# Design review: a minibinder against a bacterial MmcQ/YjbR family protein

The starting design is an 85-residue minibinder that sets its four strands, adjoining loops and second helix against a bacterial MmcQ/YjbR family DNA-binding protein.

Target sequence: MTTHDDVRRICSRLPGAVEGVDRFGFSVEVKGKFKGFLWTWAERIDPKKARVVNDSVLAIIVPGLAAKDAINQSDPDKYIIDPHYNGFPAVLVRLDAVDPEELEDLIVEAWRCKAPPALVKQYDTSTQ

Starting design: SEEIRRRKKRIADALERFFRRRGFTVLRNDDYEINVVLGGFSFYFFFDEDGRLVVEAGPPEVFREEAEPYLREMERLLEEFLRLQ

The binder's strands lie along target residues P83 to G87, where a short helix runs into a loop, and make several hydrogen bonds there. Binder P59, V62 and F63 gather around target W39, with P59 also reaching target Y85 and F88. Binder E49, E56 and E66 form salt bridges with target K48, R44 and K35, respectively.

All structures and binding effects here are computed, not measured. Each mutant is made from the best binder so far, the incumbent, and compared with it.

## E61D/V62D

Both mutations put aspartate in the second helix, where E61 grazes target R23 and A42, and V62 rests on target W39. If they are applied, predicted binding goes down. The mutant cannot be placed reliably, but a carboxylate is probably a poor substitute for valine against a tryptophan ring.

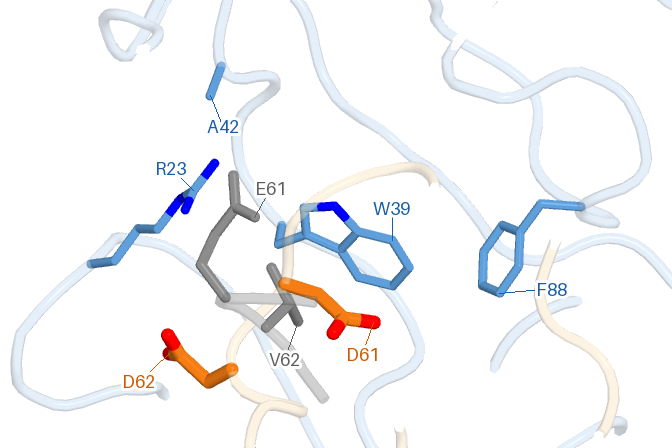
E61D/V62D is laid onto the incumbent's pose, with old side chains in gray, new ones in orange, and target R23, W39, A42 and F88 in blue. Here and below, any dashes link polar atoms that lie close in one sampled model; a bond that most other predictions lack is treated as absent in the text.

## N35F/V37I/G40E/E56M

Binder N35 hydrogen-bonds to the backbone of target P83, V37 meets target G87, G40 skims target F88 and P89, and E56 pairs with target R44. With these four mutations, predicted affinity worsens sharply. No dependable pose emerges. Phenylalanine and methionine cannot supply the polar links they replace, which may contribute.

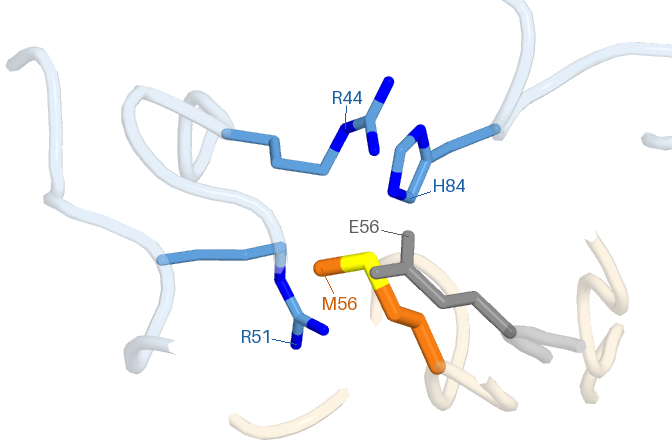
E56M is shown with target R44, R51 and H84.

## S42D/E66K

S42, on the third strand, hydrogen-bonds to the backbone of target N86, while helical E66 pairs with target K35. Next to the incumbent, this mutant is predicted to bind far worse. Its placement is uncertain. Aspartate lacks serine's donor hydroxyl, and the new lysine would face a like charge, so either could be responsible.

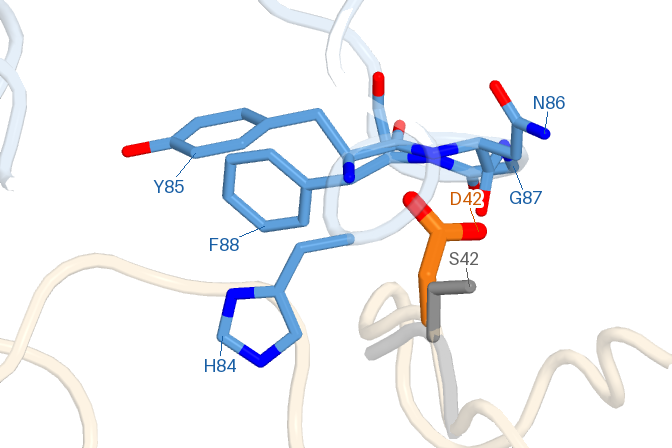
S42D is overlaid on the incumbent's pose beside target H84, Y85, N86, G87 and F88.

## P60F/E66A

Loop residue P60 only brushes target H84, and E66 holds the salt bridge to target K35. As for replacing both, the binder ends up with weaker predicted binding. Neither new residue keeps a steady contact, and binder V37 leaves target G87. New salt bridges from binder E56 and E61 to target R51 and R23 apparently do not compensate.

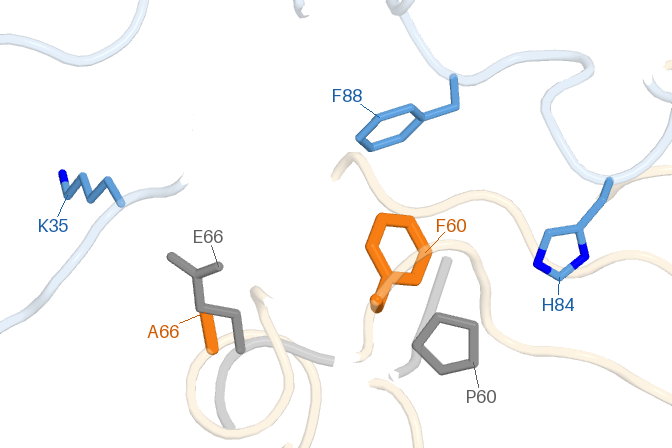
P60F/E66A is shown with target K35, H84 and F88.

## E49L/E56M

E49, in a loop, pairs with target K48, and E56, on the fourth strand, with target R44. Once both become hydrophobic, the design is predicted to be a weaker binder. L49 still leans on target K48 and M56 on target H84, but both salt bridges vanish, suggesting that nonpolar contact does not replace charge pairing here.

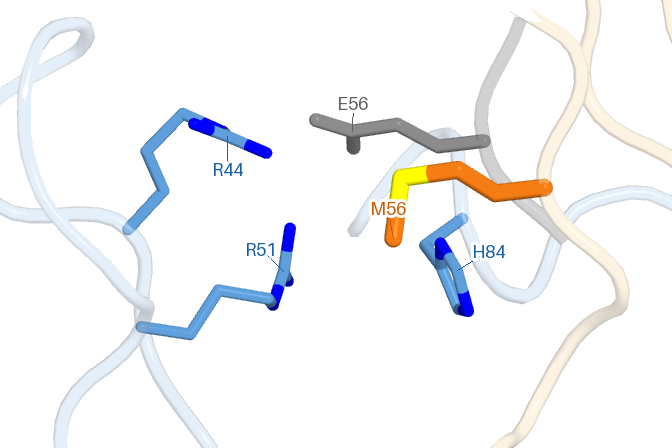
E56M appears beside target R44, R51 and H84.

## N29R/A57G

N29, on the first strand, hydrogen-bonds to target N86, and A57, on the fourth, bonds through its backbone to target H84. The affinity prediction is a steep decline from the incumbent. The binding geometry is unresolved. Arginine may be too long for the asparagine's site, and glycine may loosen the strand.

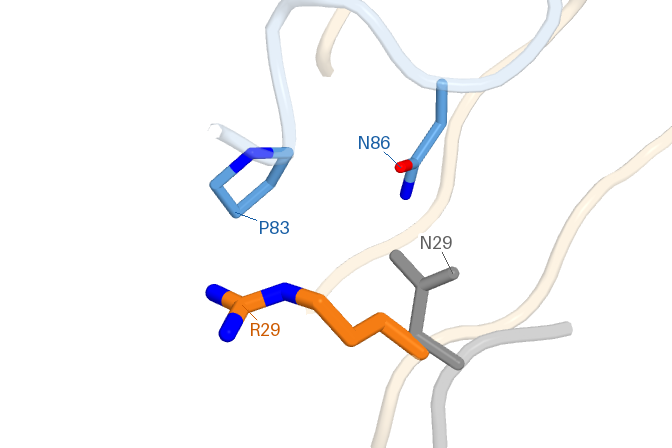
N29R is shown with target P83 and N86.

## E61Q/E66K

These mutations remove two acids from the second helix: E61, marginally touching target R23 and A42, and E66, paired with target K35. If both are made, binding is expected to fall a long way. No trustworthy complex results. Every mutant lacking E66 has lost ground, consistent with a useful salt bridge, although none changes it alone.

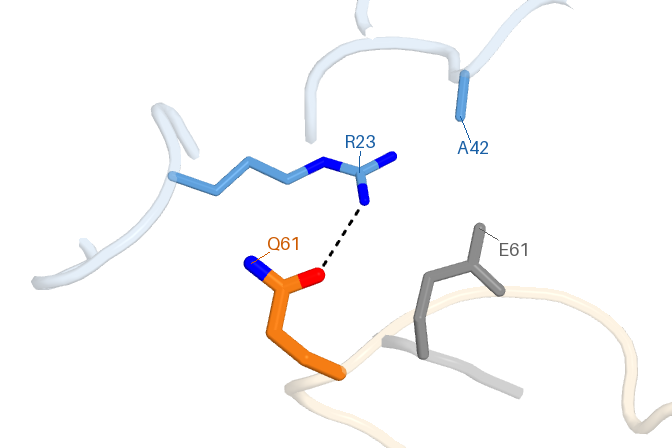
E61Q is shown with target R23 and A42.

## S42T/P60D

S42 bonds to the backbone of target N86 and lies against target G87, while P60 skims target H84. With this pair, predicted affinity improves, and the mutant becomes the incumbent.

T42 keeps the hydrogen bond and adds packing against target Y85 and N86, while D60 still only grazes target H84. Binder E56 gains a salt bridge to target R51 and E61 engages target H84, though Y44, E49 and P59 each lose some packing. Threonine plausibly helps because it retains the hydroxyl, adds a methyl and suits a strand, but its effect cannot be separated from that of P60D.

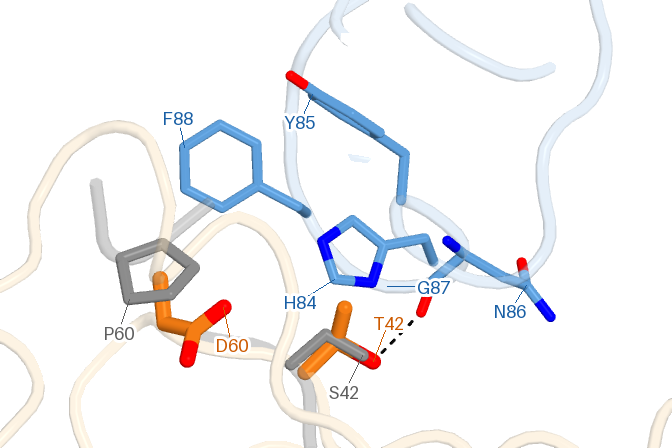
S42T/P60D is shown with target H84, Y85, N86, G87 and F88.

## A57V/V62I

A57 now makes only glancing contact with target H84, and V62 sits on target W39. Next to the incumbent, the mutant with both enlarged is predicted to bind worse. V57 makes a backbone hydrogen bond to target H84 and I62 adds target R23, but binder E56 and E61 lose their packing against that histidine. The losses may outweigh the gains in this background.

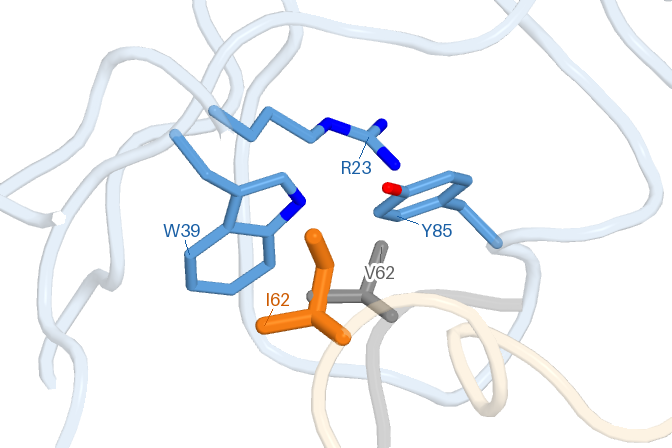
V62I is shown with target R23, W39 and Y85.

## N29H/T42Y/E56S/P59D

Binder N29 and T42 hydrogen-bond to target N86, E56 bridges target R44 and R51, and P59 nestles against target Y85 and F88. As for this combination, modelled binding ends up far weaker. There is no reliable pose to inspect. Tyrosine may crowd the target loop, serine cannot form salt bridges, and aspartate brings charge to an aromatic patch.

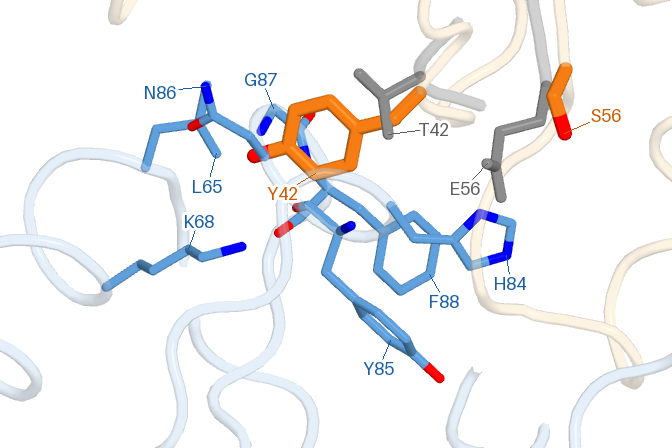
T42Y/E56S is laid onto the incumbent's pose with target L65, K68, H84, Y85, N86, G87 and F88.

## V37Y/G58R/D60E/E61K

Binder V37 contacts target G87, G58 and D60 lightly touch target H84, and E61 hydrogen-bonds to it. Once these mutations are introduced, the design becomes a much weaker binder in the prediction. It finds no convincing position. Large side chains at 37 and 58 may block close approach, and added positive charge may suit the target's arginines poorly.

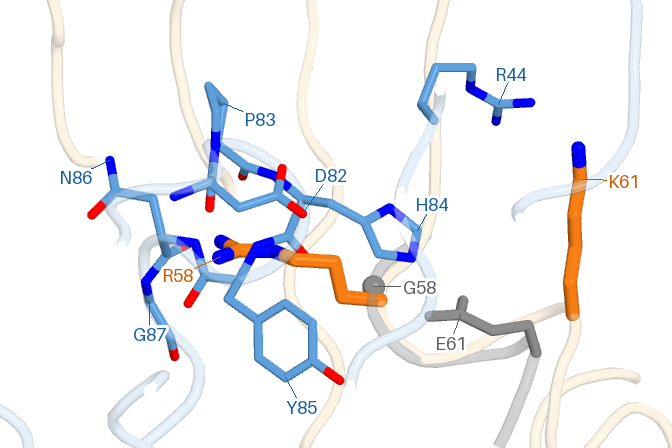
G58R/E61K is overlaid on the incumbent's pose with target R44, D82, P83, H84, Y85, N86 and G87.

## L27W/F63Y

L27, on the first strand, lies against target N86, and helical F63 against target W39. Predicted affinity shows a large decline from the incumbent. The complex is too uncertain to reveal why, though tryptophan's bulk or tyrosine's hydroxyl could be hard to accommodate.

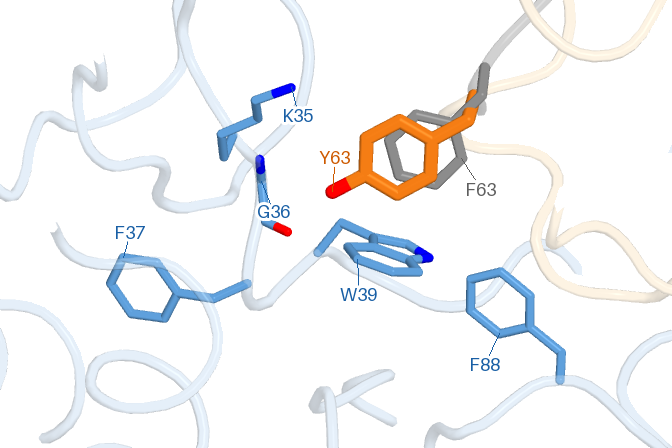
F63Y is laid onto the incumbent's pose with target K35, G36, F37, W39 and F88.

## L27M/G58D/E61G/F63R

Binder L27 meets target N86, G58 skims target H84 and F88, E61 bonds to target H84, and F63 rests on target W39. If all four are changed, predicted binding drops steeply. No arrangement is well supported. Trading an aromatic contact for a charge, crowding the loop and putting glycine in a helix are all plausible costs.

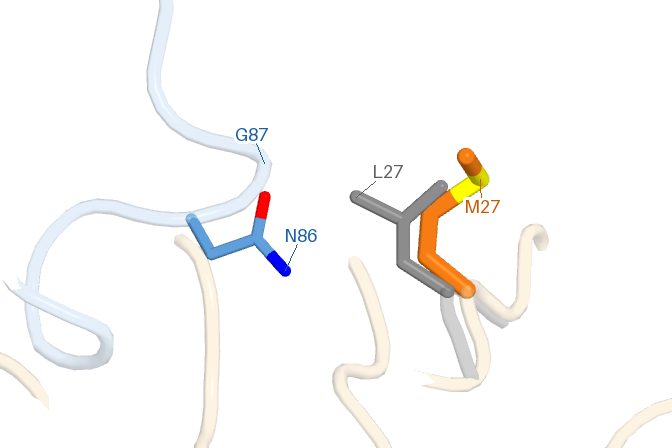
L27M is overlaid on the incumbent's pose beside target N86 and G87.

## L38F/Y44H/V62I/E79D

Y44, on the third strand, lies against target P83 and V62 against target W39, while L38 and E79 have no lasting target contact. With these mutations, computed affinity improves, and all four are carried forward.

H44 keeps the contact with target P83, I62 spans target R23 and W39, and F38 and D79 remain off the interface. Binder T42 gains packing with target F88, and E49 with target P47 and K48, while E56 lets go of target R51 and H84. Isoleucine's reach may help, but it also appeared in the weaker A57V/V62I, so the accompanying mutations seem to matter.

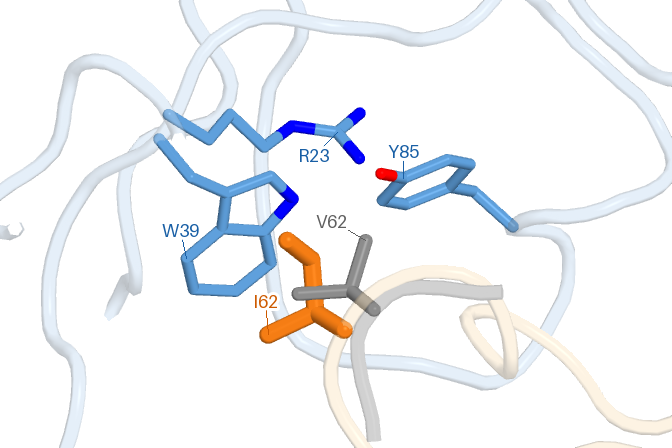
V62I appears beside target R23, W39 and Y85.

## L27F/H44Y/F63S/E75L

Binder L27 touches target N86, H44 touches target P83, and F63 lies against target W39 and F88; E75 has no regular partner on the target. Next to the incumbent, this mutant is predicted to bind far worse.

The pose shifts. F27 contacts target N86 and G87, Y44 meets target H84, S63 bonds to the backbone of target F34, and L75 stays unengaged. Binder N29 and N35 find new hydrogen bonds, but T42 loses its bond to target N86. Losing that link and the aromatic packing of F63 probably outweighs the gains.

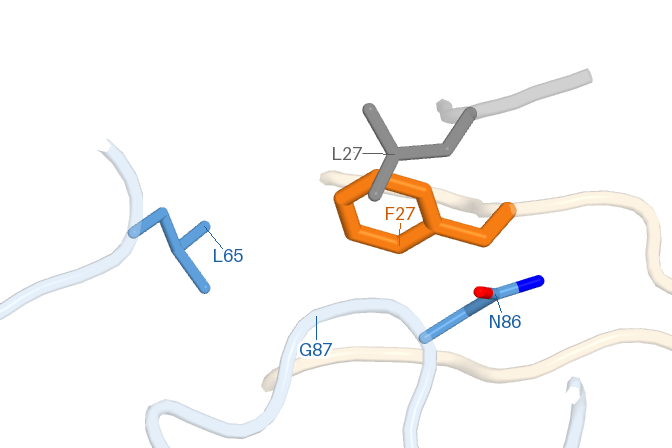
L27F is shown with target L65, N86 and G87.

## F41W/A57V

F41, on the third strand, just reaches target F88, and A57 just reaches target H84. Once both are enlarged, the design becomes a tighter binder in the prediction and takes over as incumbent.

W41 settles against target F88, and V57 makes a backbone hydrogen bond to target H84. Binder H44 leaves target P83 to hydrogen-bond with target H84, N29 picks up target P83, and T42 sheds some packing. The larger ring plausibly closes a gap, and valine may steady its strand. Neither is tested alone, and A57V earlier belonged to a losing pair.

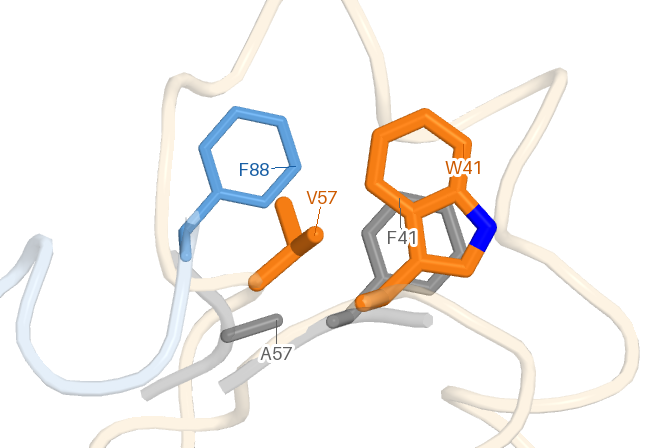
F41W/A57V is shown with target F88.

## L27Q/T42L

L27 rests on target N86, while T42 bonds to that residue's backbone and contacts target Y85 and F88. As for this pair, the binder ends up with far weaker predicted binding. Its pose cannot be established. Leucine, like aspartate and tyrosine before it, cannot offer a hydroxyl close to the strand, a likely cost, though L27Q may also contribute.

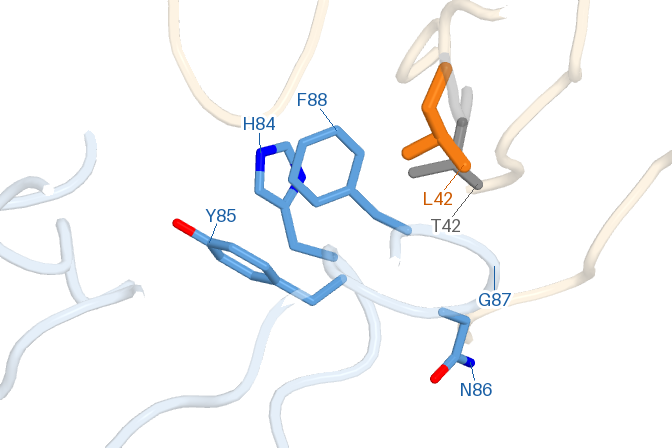
T42L is shown with target H84, Y85, N86, G87 and F88.

## H44Y/I62V

These reversions replace H44, hydrogen-bonded to target H84, and I62, lying against target R23 and W39. The affinity prediction is a large decline from the incumbent.

Y44 touches target P83 and H84 without the hydrogen bond, and V62 keeps both partners. Binder D60 loses a salt bridge that it makes to target R23 in the incumbent, while T42 and E56 gain contacts. The lost polar links may matter, but the contacts do not fully explain so large a drop.

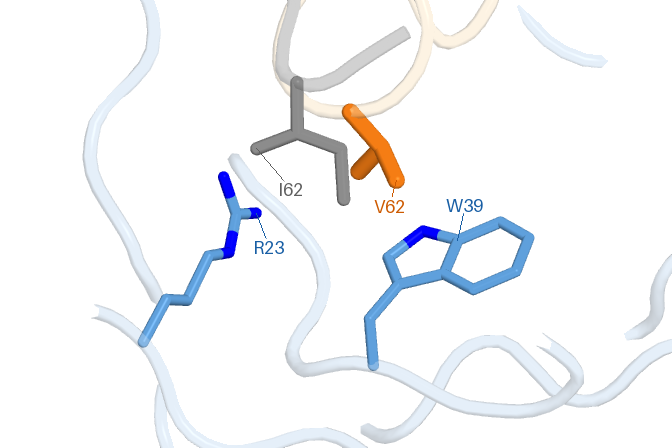
I62V is shown with target R23 and W39.

## The final design: L38F/F41W/S42T/Y44H/A57V/P60D/V62I/E79D

The best design is the incumbent established by F41W/A57V. It has a confidently modelled interface and is predicted to bind far better than the start.

Final sequence: SEEIRRRKKRIADALERFFRRRGFTVLRNDDYEINVVFGGWTFHFFFDEDGRLVVEVGPDEIFREEAEPYLREMERLLDEFLRLQ

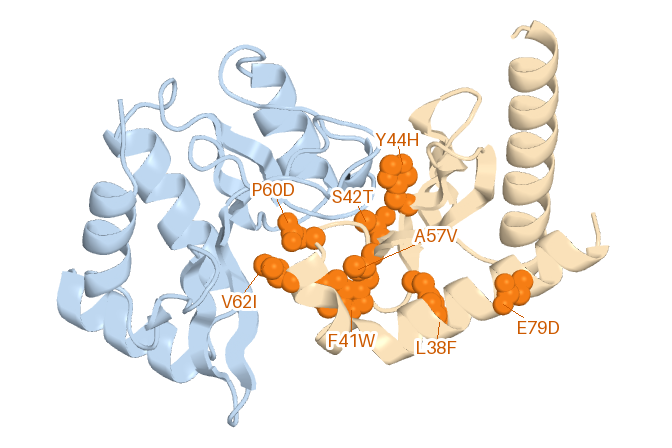
The whole final complex shows the target in pale blue, the binder in pale orange, and side chains that differ from the start as orange spheres.

## What this target wants from a binder

The predictions favor compact hydrogen-bonding side chains along target P83 to N86: asparagines at binder positions 29 and 35, threonine at 42 and histidine at 44, supported by a backbone bond from V57. Around target W39, Y85 and F88, they favor hydrophobic packing from binder W41, P59, I62 and F63. Leucine remains the best-supported choice at binder position 27, against target N86.

The target's basic residues are best met with acids, notably binder E56 opposite target R44 and binder D60 opposite target R23. Binder E49 and E66 also seem worth keeping, although neither forms a salt bridge in the final model.

Because every mutant combines mutations, these preferences are inferences, and the value of binder F38 and D79 is unknown. The predictions argue against losing the small hydroxyl-bearing residue at binder position 42, putting charged side chains at 58, 59, 62 or 63, and removing or reversing the charge at 56 or 66.